# Antibody variants against a Paenibacillus DUF1878 family protein

Our target was a DUF1878 family protein from Paenibacillus: MIILTESLEEKVQRLELYVSLLRQITLEPEQYRLWDWIIANGLNEKQFNEIKNVLKKYVMSLKQETNIPTFDDISTELIQVLSPNEYIANPRGVFQLLRNAVKMAPYQSLQYYLNHTQE

We began with this antibody Fv, its heavy chain (HC) and light chain (LC) each numbered sequentially: VH: QVQLVQSGAEVKKPGSSVKVSCKASGGTLSGHAVHWVRQAPGQGLEWMGEITMFIDFTDYNQRFKGRVTITADESTSTAYMELSSLRSEDTAVYYCARDELLEDRNIVAIWGQGTLVTVSS VL: DIVMTQTPLSLSVTPGQPASISCRSSQSLLYFGAYIVLHWYLQKPGQSPQLLIYEASNRASGVPDRFSGSGSGTDFTLKISRVEAEDVGVYYCMQDLLGRLTFGQGTKLEIK

The two are predicted to dock like this:
Amino acid sequence: MIILTESLEEKVQRLELYVSLLRQITLEPEQYRLWDWIIANGLNEKQFNEIKNVLKKYVMSLKQETNIPTFDDISTELIQVLSPNEYIANPRGVFQLLRNAVKMAPYQSLQYYLNHTQE
Amino acid sequence: QVQLVQSGAEVKKPGSSVKVSCKASGGTLSGHAVHWVRQAPGQGLEWMGEITMFIDFTDYNQRFKGRVTITADESTSTAYMELSSLRSEDTAVYYCARDELLEDRNIVAIWGQGTLVTVSS
Amino acid sequence: DIVMTQTPLSLSVTPGQPASISCRSSQSLLYFGAYIVLHWYLQKPGQSPQLLIYEASNRASGVPDRFSGSGSGTDFTLKISRVEAEDVGVYYCMQDLLGRLTFGQGTKLEIK
Repeated sequence: MIILTESLEEKVQRLELYVSLLRQITLEPEQYRLWDWIIANGLNEKQFNEIKNVLKKYVMSLKQETNIPTFDDISTELIQVLSPNEYIANPRGVFQLLRNAVKMAPYQSLQYYLNHTQE
Repeated sequence: QVQLVQSGAEVKKPGSSVKVSCKASGGTLSGHAVHWVRQAPGQGLEWMGEITMFIDFTDYNQRFKGRVTITADESTSTAYMELSSLRSEDTAVYYCARDELLEDRNIVAIWGQGTLVTVSS
Repeated sequence: DIVMTQTPLSLSVTPGQPASISCRSSQSLLYFGAYIVLHWYLQKPGQSPQLLIYEASNRASGVPDRFSGSGSGTDFTLKISRVEAEDVGVYYCMQDLLGRLTFGQGTKLEIK
């Protein structure tokens, strides 16, 4: 059964991640809205790490003078990470993820994608 | 309130390396951007790079990319900047600075006291 | 790199008189129609920089109301309505549009 693919070790890793995220939310809840969104959607440690990698990639890409990736580019990558959760593995879920992410200093430049969803 | 306390002044020879520390007290560095900025004698401010430890994010000024390494230790709330292959032009005061959420944007607001690094033969 | 150009680089002011410092950026600092990512710092003699004005016009906590900032796009101004002895130091504008900070050259304020 698909929902039974999470092993005990994976569940422990997910819960340990959530404890660490909750510490930051407790200290600065408005800044860490992305962590709350991750917990609310039941994302695991692998998805958490992949989200960080994708967000970092696109933050660095925006610093280029040419060949700036589009919303479709970041959306395609994030949808793959968010799968198989059909409720959020779509452009609306990506938009919600990014809206929460831009509250964090390293991710502030991703506001570009919130303003350019049709480009 | 959060304070950033940096390691003491250093005198170094050309070709060596220096590692400056920046420890937070009364707060944390973990999810915040910590920047390193230097100031040569009588000169302006020059950004070297940044780290946000919790998300494994670093970025460097291209001018220093090959010589600067920025790291952090969450357990001690300490950030580090290491500058290698030192030259006399690297003589400067080195500052760490942390962001703070002001209204709805993160702004660099909290500065360490600075660390003088003197490079002389 | 976004180049920040300050004028003047040095300023001598009689106590009680106004002062004005200009900062020009090589590209617009109006971040996607929402935020002006231009900030002002004061470095008093022998001290670290301290945040004075953020987002062009907002005074940081504890900054006297004789300090005001204005401007948008590429042209920004810091004004001191009545200069006091404690205002001596070097004033820097700074941009953080894409996280890679650049500073103006600095404006040294002295008392005549």

Every structure and binding outcome here was predicted by computation, not measured.

## 1. HC Asn106→Asp / LC Tyr31→Phe

Basically, HC Asn106→Asp / LC Tyr31→Phe pushed predicted binding far below that of the starting design, our first template. HC Asn106 had hydrogen-bonded to the target's Gln31, Gln108 and Lys103 backbone, and LC Tyr31 to its Ser109 backbone. Both replacements removed side-chain hydrogen-bond donors, a plausible cause, but the variant could not be placed reliably on the target. We kept the template.

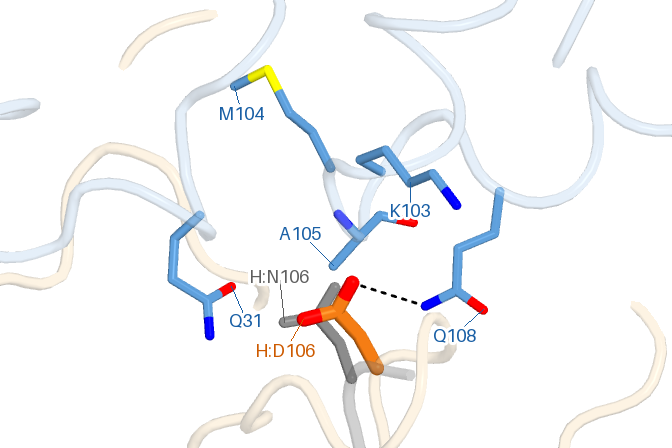
HC Asn106→Asp, with the old side chain in gray, the new one in orange, and target residues including Gln31, Lys103 and Gln108 in blue. These views use one predicted model apiece and draw its polar contacts as dashes; the description keeps to bonds found in a majority of the models.

## 2. HC Phe57→Leu / LC Tyr31→Phe

Engineered into the template, the HC Phe57→Leu / LC Tyr31→Phe mutations roughly preserved predicted binding. HC Phe57 had covered target Lys56, Val59, Met60 and Pro106, whereas leucine reached only Met60. LC Phe31 stayed against target Ser109 but lacked the hydroxyl to bond with it. The contacts did not readily explain the tie, although a new hydrogen bond from HC Thr28 to target Glu28 may have compensated. Neither mutation was kept.

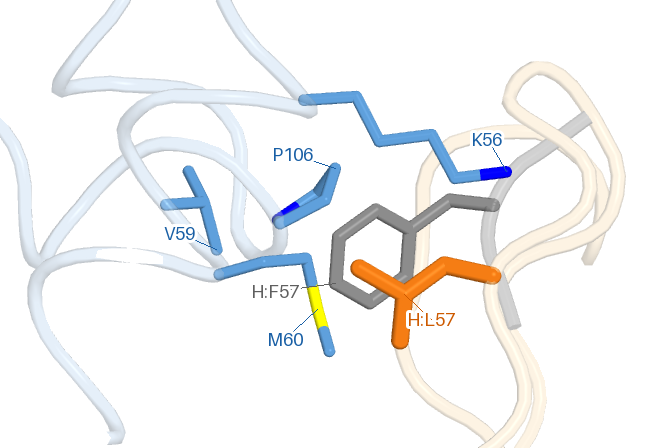
HC Phe57→Leu beside target Lys56, Val59, Met60 and Pro106.

## 3. HC Asp56→Ser / HC Leu101→Glu

The binder with HC Asp56→Ser / HC Leu101→Glu was predicted to underperform the template by a wide margin, and was dropped. HC Asp56 had formed a salt bridge with target Lys52, and HC Leu101 had rested on target Glu30 and Gln31. With no dependable model of the new complex, we could only infer the trouble: serine could not keep the salt bridge, and glutamate replaced a nonpolar contact with a charge near an acidic target residue.

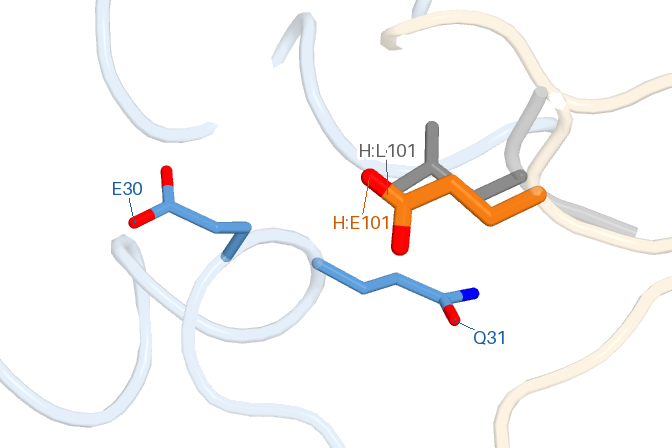
HC Leu101→Glu beside target Glu30 and Gln31.

## 4. LC Phe32→Ala / LC Arg100→Glu

Variant LC Phe32→Ala / LC Arg100→Glu behaved as an improved binder in the predictions and became the template. LC Arg100 had held a positive charge close to target Lys63, and glutamate turned that likely repulsion into a salt bridge. Meanwhile, LC position 32 gave up its ring contacts with target Tyr112 and His116, with alanine instead touching Gln111 and bonding through its backbone to Asn115. The charge reversal was an appealing explanation, but either mutation could have contributed.

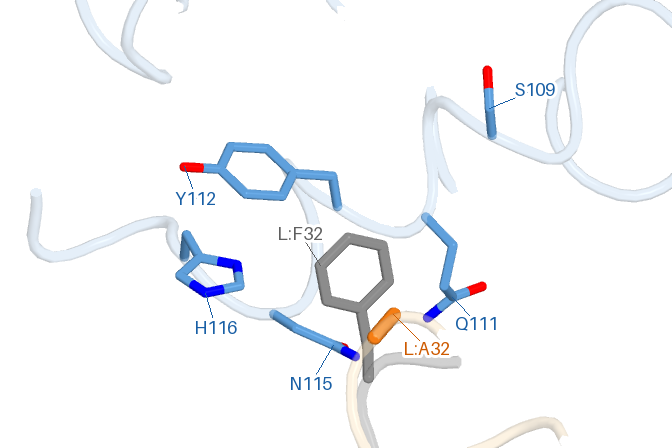
LC Phe32→Ala near target Gln111, Tyr112, Asn115 and His116.

## 5. HC Ser30→Ile / HC Ile55→Val

For HC Ser30→Ile / HC Ile55→Val, the computed outcome was a binder likely tighter than the template, and both mutations were carried forward. HC Ile30 lost serine's hydrogen bond to target Gln24 and only grazed that residue and Tyr32. HC Val55 still met target Trp35 and Lys52, but no longer Pro106 or Tyr107. Those losses did not explain a gain. Perhaps valine, one carbon smaller, sat more comfortably there, though this step did not isolate it.

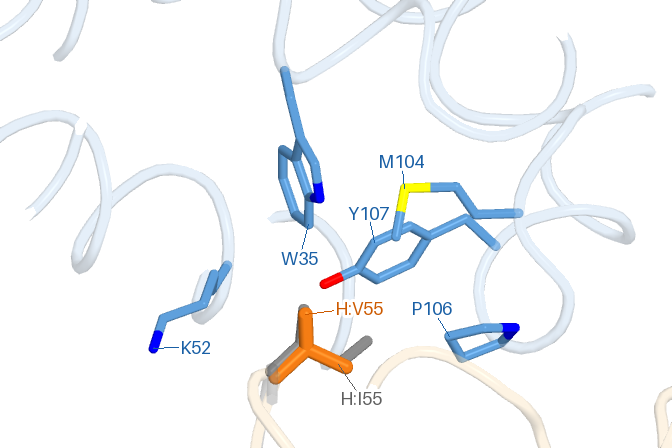
HC Ile55→Val among target Trp35, Lys52, Pro106 and Tyr107.

## 6. HC Gly31→Ile / HC Arg105→Tyr

Put simply, HC Gly31→Ile / HC Arg105→Tyr sent modelled binding sharply downward, so the template stood. HC Gly31 had made a backbone hydrogen bond to target Tyr32, and isoleucine merely leaned on that ring. HC Tyr105 lay against target Gln108, as arginine had. A branched side chain may have prevented the close backbone approach that glycine allowed, although losing the arginine could also have mattered.

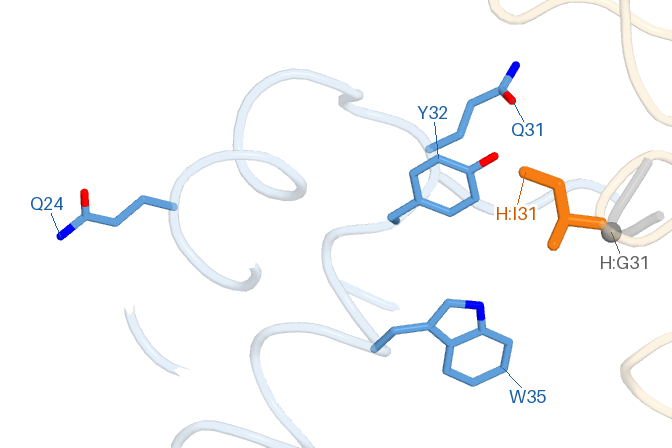
HC Gly31→Ile near target Gln24, Gln31, Tyr32 and Trp35.

## 7. HC Gly31→Asp / HC Leu101→Lys

Built into the template, HC Gly31→Asp / HC Leu101→Lys loosened predicted binding, and the pair was set aside. HC Asp31 made hydrogen bonds to target Gln31 and Tyr32, but brought its negative charge close to Glu28. HC Lys101 exchanged contact with target Glu30 and Gln31 for a bond to the Lys103 backbone. HC Phe54 also left target Ser20, Leu21 and Gln24 for Tyr32 and Met104. Repulsion and rearranged packing may have outweighed the new bonds.

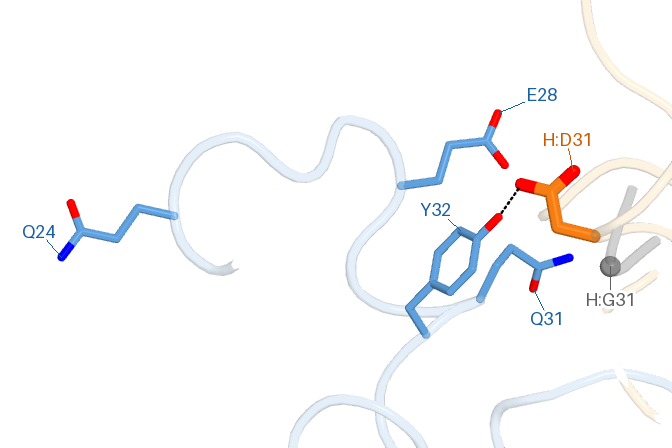
HC Gly31→Asp near target Gln24, Glu28, Gln31 and Tyr32.

## 8. HC Phe57→Leu

The binder with HC Phe57→Leu alone underperformed the template in the predictions and was not kept. Where the ring had spanned target Lys56, Val59, Met60 and Pro106, leucine touched just Val59. The salt bridge from HC Asp56 to target Lys52 went too, as did the bond from HC Gly31 to target Tyr32. Despite some new contacts elsewhere, this suggested that the broad ring helped seat the heavy chain in this template.

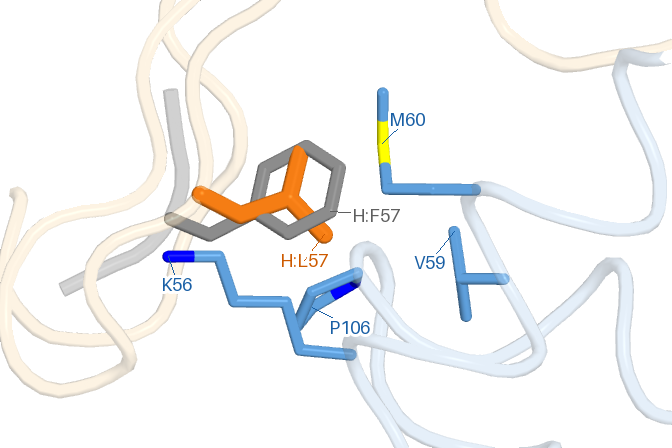
HC Phe57→Leu with target Lys56, Val59, Met60 and Pro106.

## 9. HC Phe57→Leu / LC Tyr31→Phe

Variant HC Phe57→Leu / LC Tyr31→Phe was modelled as a compromised binder, leaving the template unchanged. HC Leu57 again reached only target Val59, and LC Phe31 lost the bond to the target's Ser109 backbone. HC Glu50 gained a salt bridge to target Lys63, but HC Asp56 lost its own to Lys52. This same pair had been about neutral in step 2, so its cost apparently depended on the surrounding sequence.

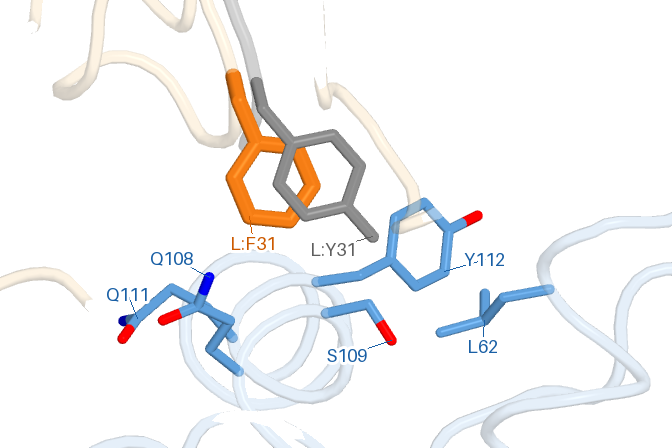
LC Tyr31→Phe near target Gln108, Ser109, Gln111 and Tyr112.

## 10. HC Phe54→Ala / HC Asp56→Glu

For HC Phe54→Ala / HC Asp56→Glu, the prediction was a binder likely looser than the template, and neither mutation was retained. HC Phe54 had nestled among target Ser20, Leu21, Gln24, Trp35 and Phe48, while alanine met only Tyr32. HC Glu56 preserved the salt bridge to target Lys52 but not the backbone bond to Lys56. Vacating a largely hydrophobic patch seemed a likely cost, though the two effects were not separated.

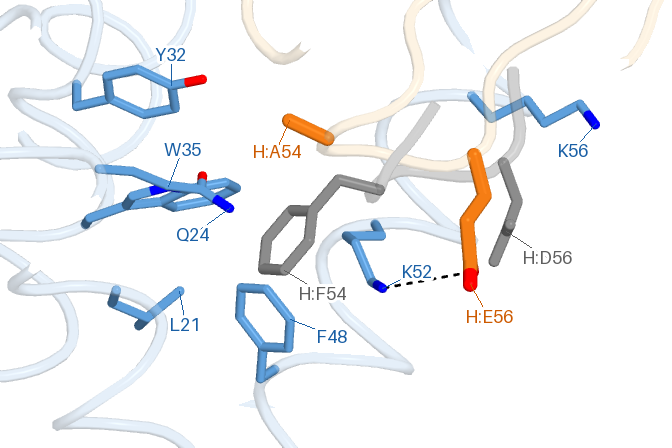
HC Phe54→Ala / HC Asp56→Glu among target Leu21, Trp35, Phe48, Lys52 and Lys56.

## 11. HC Asp99→Leu

Basically, HC Asp99→Leu pushed predicted binding upward, giving us a new template. The aspartate had only brushed target Gln31 and Ala105, whereas leucine settled against Ala105. Elsewhere, LC Tyr35 gained a hydrogen bond to target Gln111, and HC Asn106 lost one to target Gln31. Here one mutation earned the credit. A carboxylate pays to shed water when it has no partner, so a nonpolar side chain probably suited the target's methyl group better.

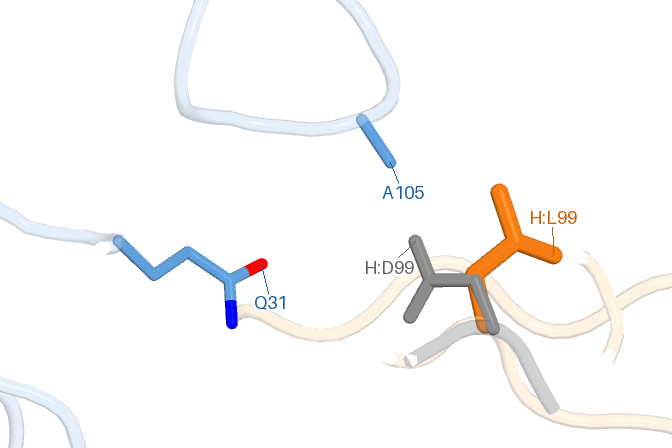
HC Asp99→Leu beside target Gln31 and Ala105.

## 12. HC Gly31→Met / HC Ala33→Pro

Introduced into the template, HC Gly31→Met / HC Ala33→Pro greatly loosened computed binding, and the pair was discarded. HC Met31 reached target Tyr32, Met104 and Pro106, and HC Pro33 pressed against target Ala105. Yet glycine's backbone bond to target Tyr32 vanished, HC Phe54 lost target Ser20 and Gln24, and HC Val55 lost target Trp35. Added bulk, or proline's rigid backbone, may have displaced the neighbouring CDR-H2 loop.

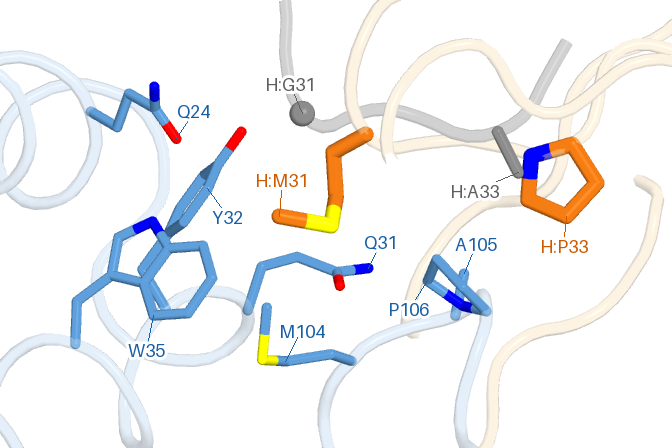
HC Gly31→Met / HC Ala33→Pro near target Tyr32, Met104, Ala105 and Pro106.

## 13. HC Leu101→Val

The binder with HC Leu101→Val was predicted to fall short of the template, which we kept. Leucine had lain across target Glu30 and Gln31, and the shorter valine reached only Gln31. LC Tyr35 also lost its bond to target Gln111, although HC Asn106 gained one to target Gln108. Leucine's longer nonpolar reach appeared to be useful here.

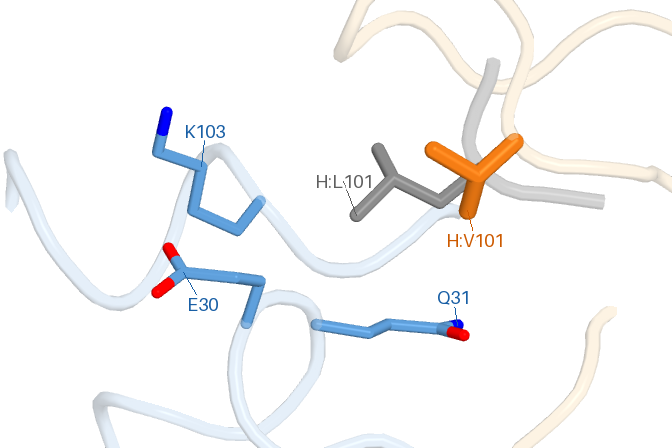
HC Leu101→Val beside target Glu30, Gln31 and Lys103.

## 14. HC Val55→Glu

Variant HC Val55→Glu behaved in the predictions as a severely compromised binder and did not replace the template. Valine had rested against target Trp35 and Lys52. Glutamate hydrogen-bonded to target Trp35 and Tyr107, and through its backbone to Lys56. However, HC Gly31 lost its bond to target Tyr32, and HC Phe54 slipped off target Ser20 and Leu21. Placing a charge among aromatic rings, and disturbing the neighbours, probably cost more than the new bonds returned.

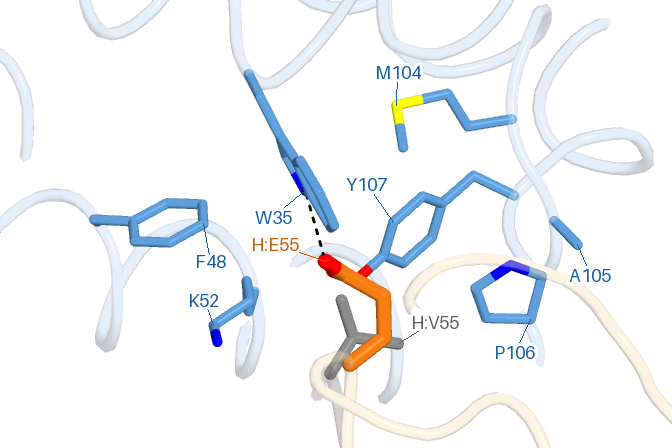
HC Val55→Glu among target Trp35, Lys52, Pro106 and Tyr107.

## 15. HC Val55→Tyr / LC Asp96→Leu

For HC Val55→Tyr / LC Asp96→Leu, the computed outcome was a binder likely far looser than the template, so both were dropped. HC Tyr55 spread over target Trp35, Met104, Pro106 and Tyr107 but left Lys52, and HC Arg105 came away from target Gln108. LC position 96 had no consistent target contact before or after. The contacts did not settle the cause: tyrosine may have crowded the site, or leucine may have unsettled the antibody's own loops.

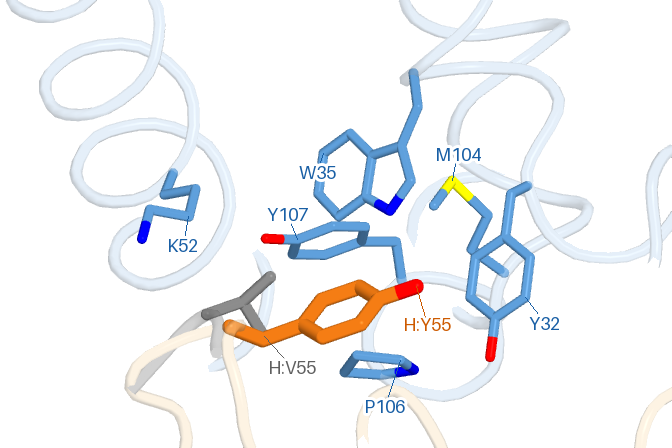
HC Val55→Tyr among target Trp35, Lys52, Met104, Pro106 and Tyr107.

## 16. HC Thr52→Val / HC Phe57→Tyr

In short, HC Thr52→Val / HC Phe57→Tyr drove predicted binding steeply downward, and the template stayed. HC Val52 touched target Pro106, as threonine had. HC Tyr57 lost target Lys56 and hydrogen-bonded to Lys63, while HC Asp59 lost contact with target Met60. Such modest shifts did not account for so large a fall, and either the removed hydroxyl or the added one could have been responsible.

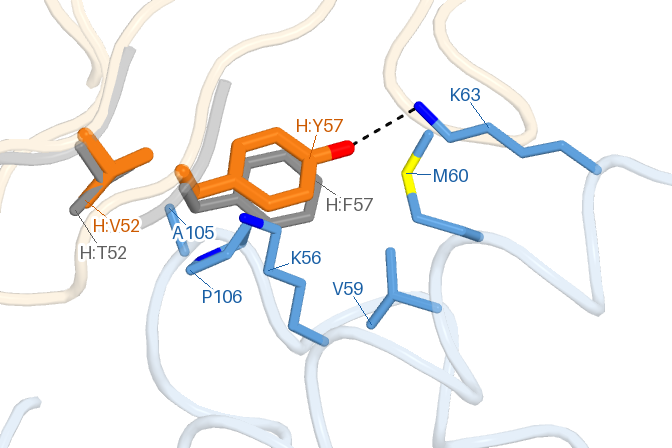
HC Thr52→Val / HC Phe57→Tyr near target Lys56, Val59, Met60, Lys63 and Pro106.

## What the predictions favored

The best design overall came from step 11 and was predicted to bind far better than the start. It carried HC Ser30→Ile / HC Ile55→Val / HC Asp99→Leu / LC Phe32→Ala / LC Arg100→Glu.

Its sequence was: VH: QVQLVQSGAEVKKPGSSVKVSCKASGGTLIGHAVHWVRQAPGQGLEWMGEITMFVDFTDYNQRFKGRVTITADESTSTAYMELSSLRSEDTAVYYCARLELLEDRNIVAIWGQGTLVTVSS VL: DIVMTQTPLSLSVTPGQPASISCRSSQSLLYAGAYIVLHWYLQKPGQSPQLLIYEASNRASGVPDRFSGSGSGTDFTLKISRVEAEDVGVYYCMQDLLGELTFGQGTKLEIK

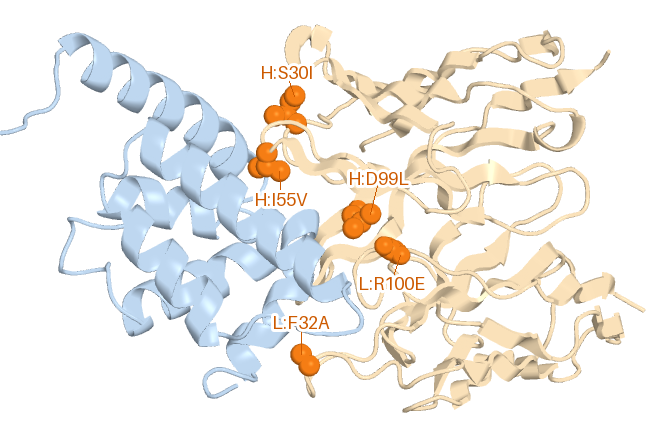
The whole final complex, with the target in pale blue, the binder in pale orange, and side chains that differ from the start as orange spheres.

So what did this target want? The predictions favored a nonpolar core of well-matched sizes: phenylalanine at HC 54 against target Leu21, Trp35 and Phe48, a compact valine at HC 55, and phenylalanine at HC 57 across target Val59, Met60 and Pro106. They also favored leucine at HC 99, facing target Ala105, and at HC 101, along target Glu30 and Gln31.

Around that core, the preferred design met the target's lysines with acids, pairing HC Asp56 with Lys52, and HC Asp59 and LC Glu100 with Lys63. It kept hydrogen-bond donors at HC Asn106 and LC Tyr31 for the target's backbone, and small residues at HC Gly31 and LC Ala32, whose own backbones made the bonds. These preferences, like that at HC 54, rested on contacts and paired mutations, so they were less certain.

The predictions argued against a charge at HC 55 and shorter side chains at HC 57 or HC 101. More tentatively, they disfavored bulk at HC 55, replacing HC Gly31, and like charges near target Glu28, Glu30 or Lys63. Extra contacts were no guarantee of better predicted binding, especially when they came at the expense of the packing around HC Phe54.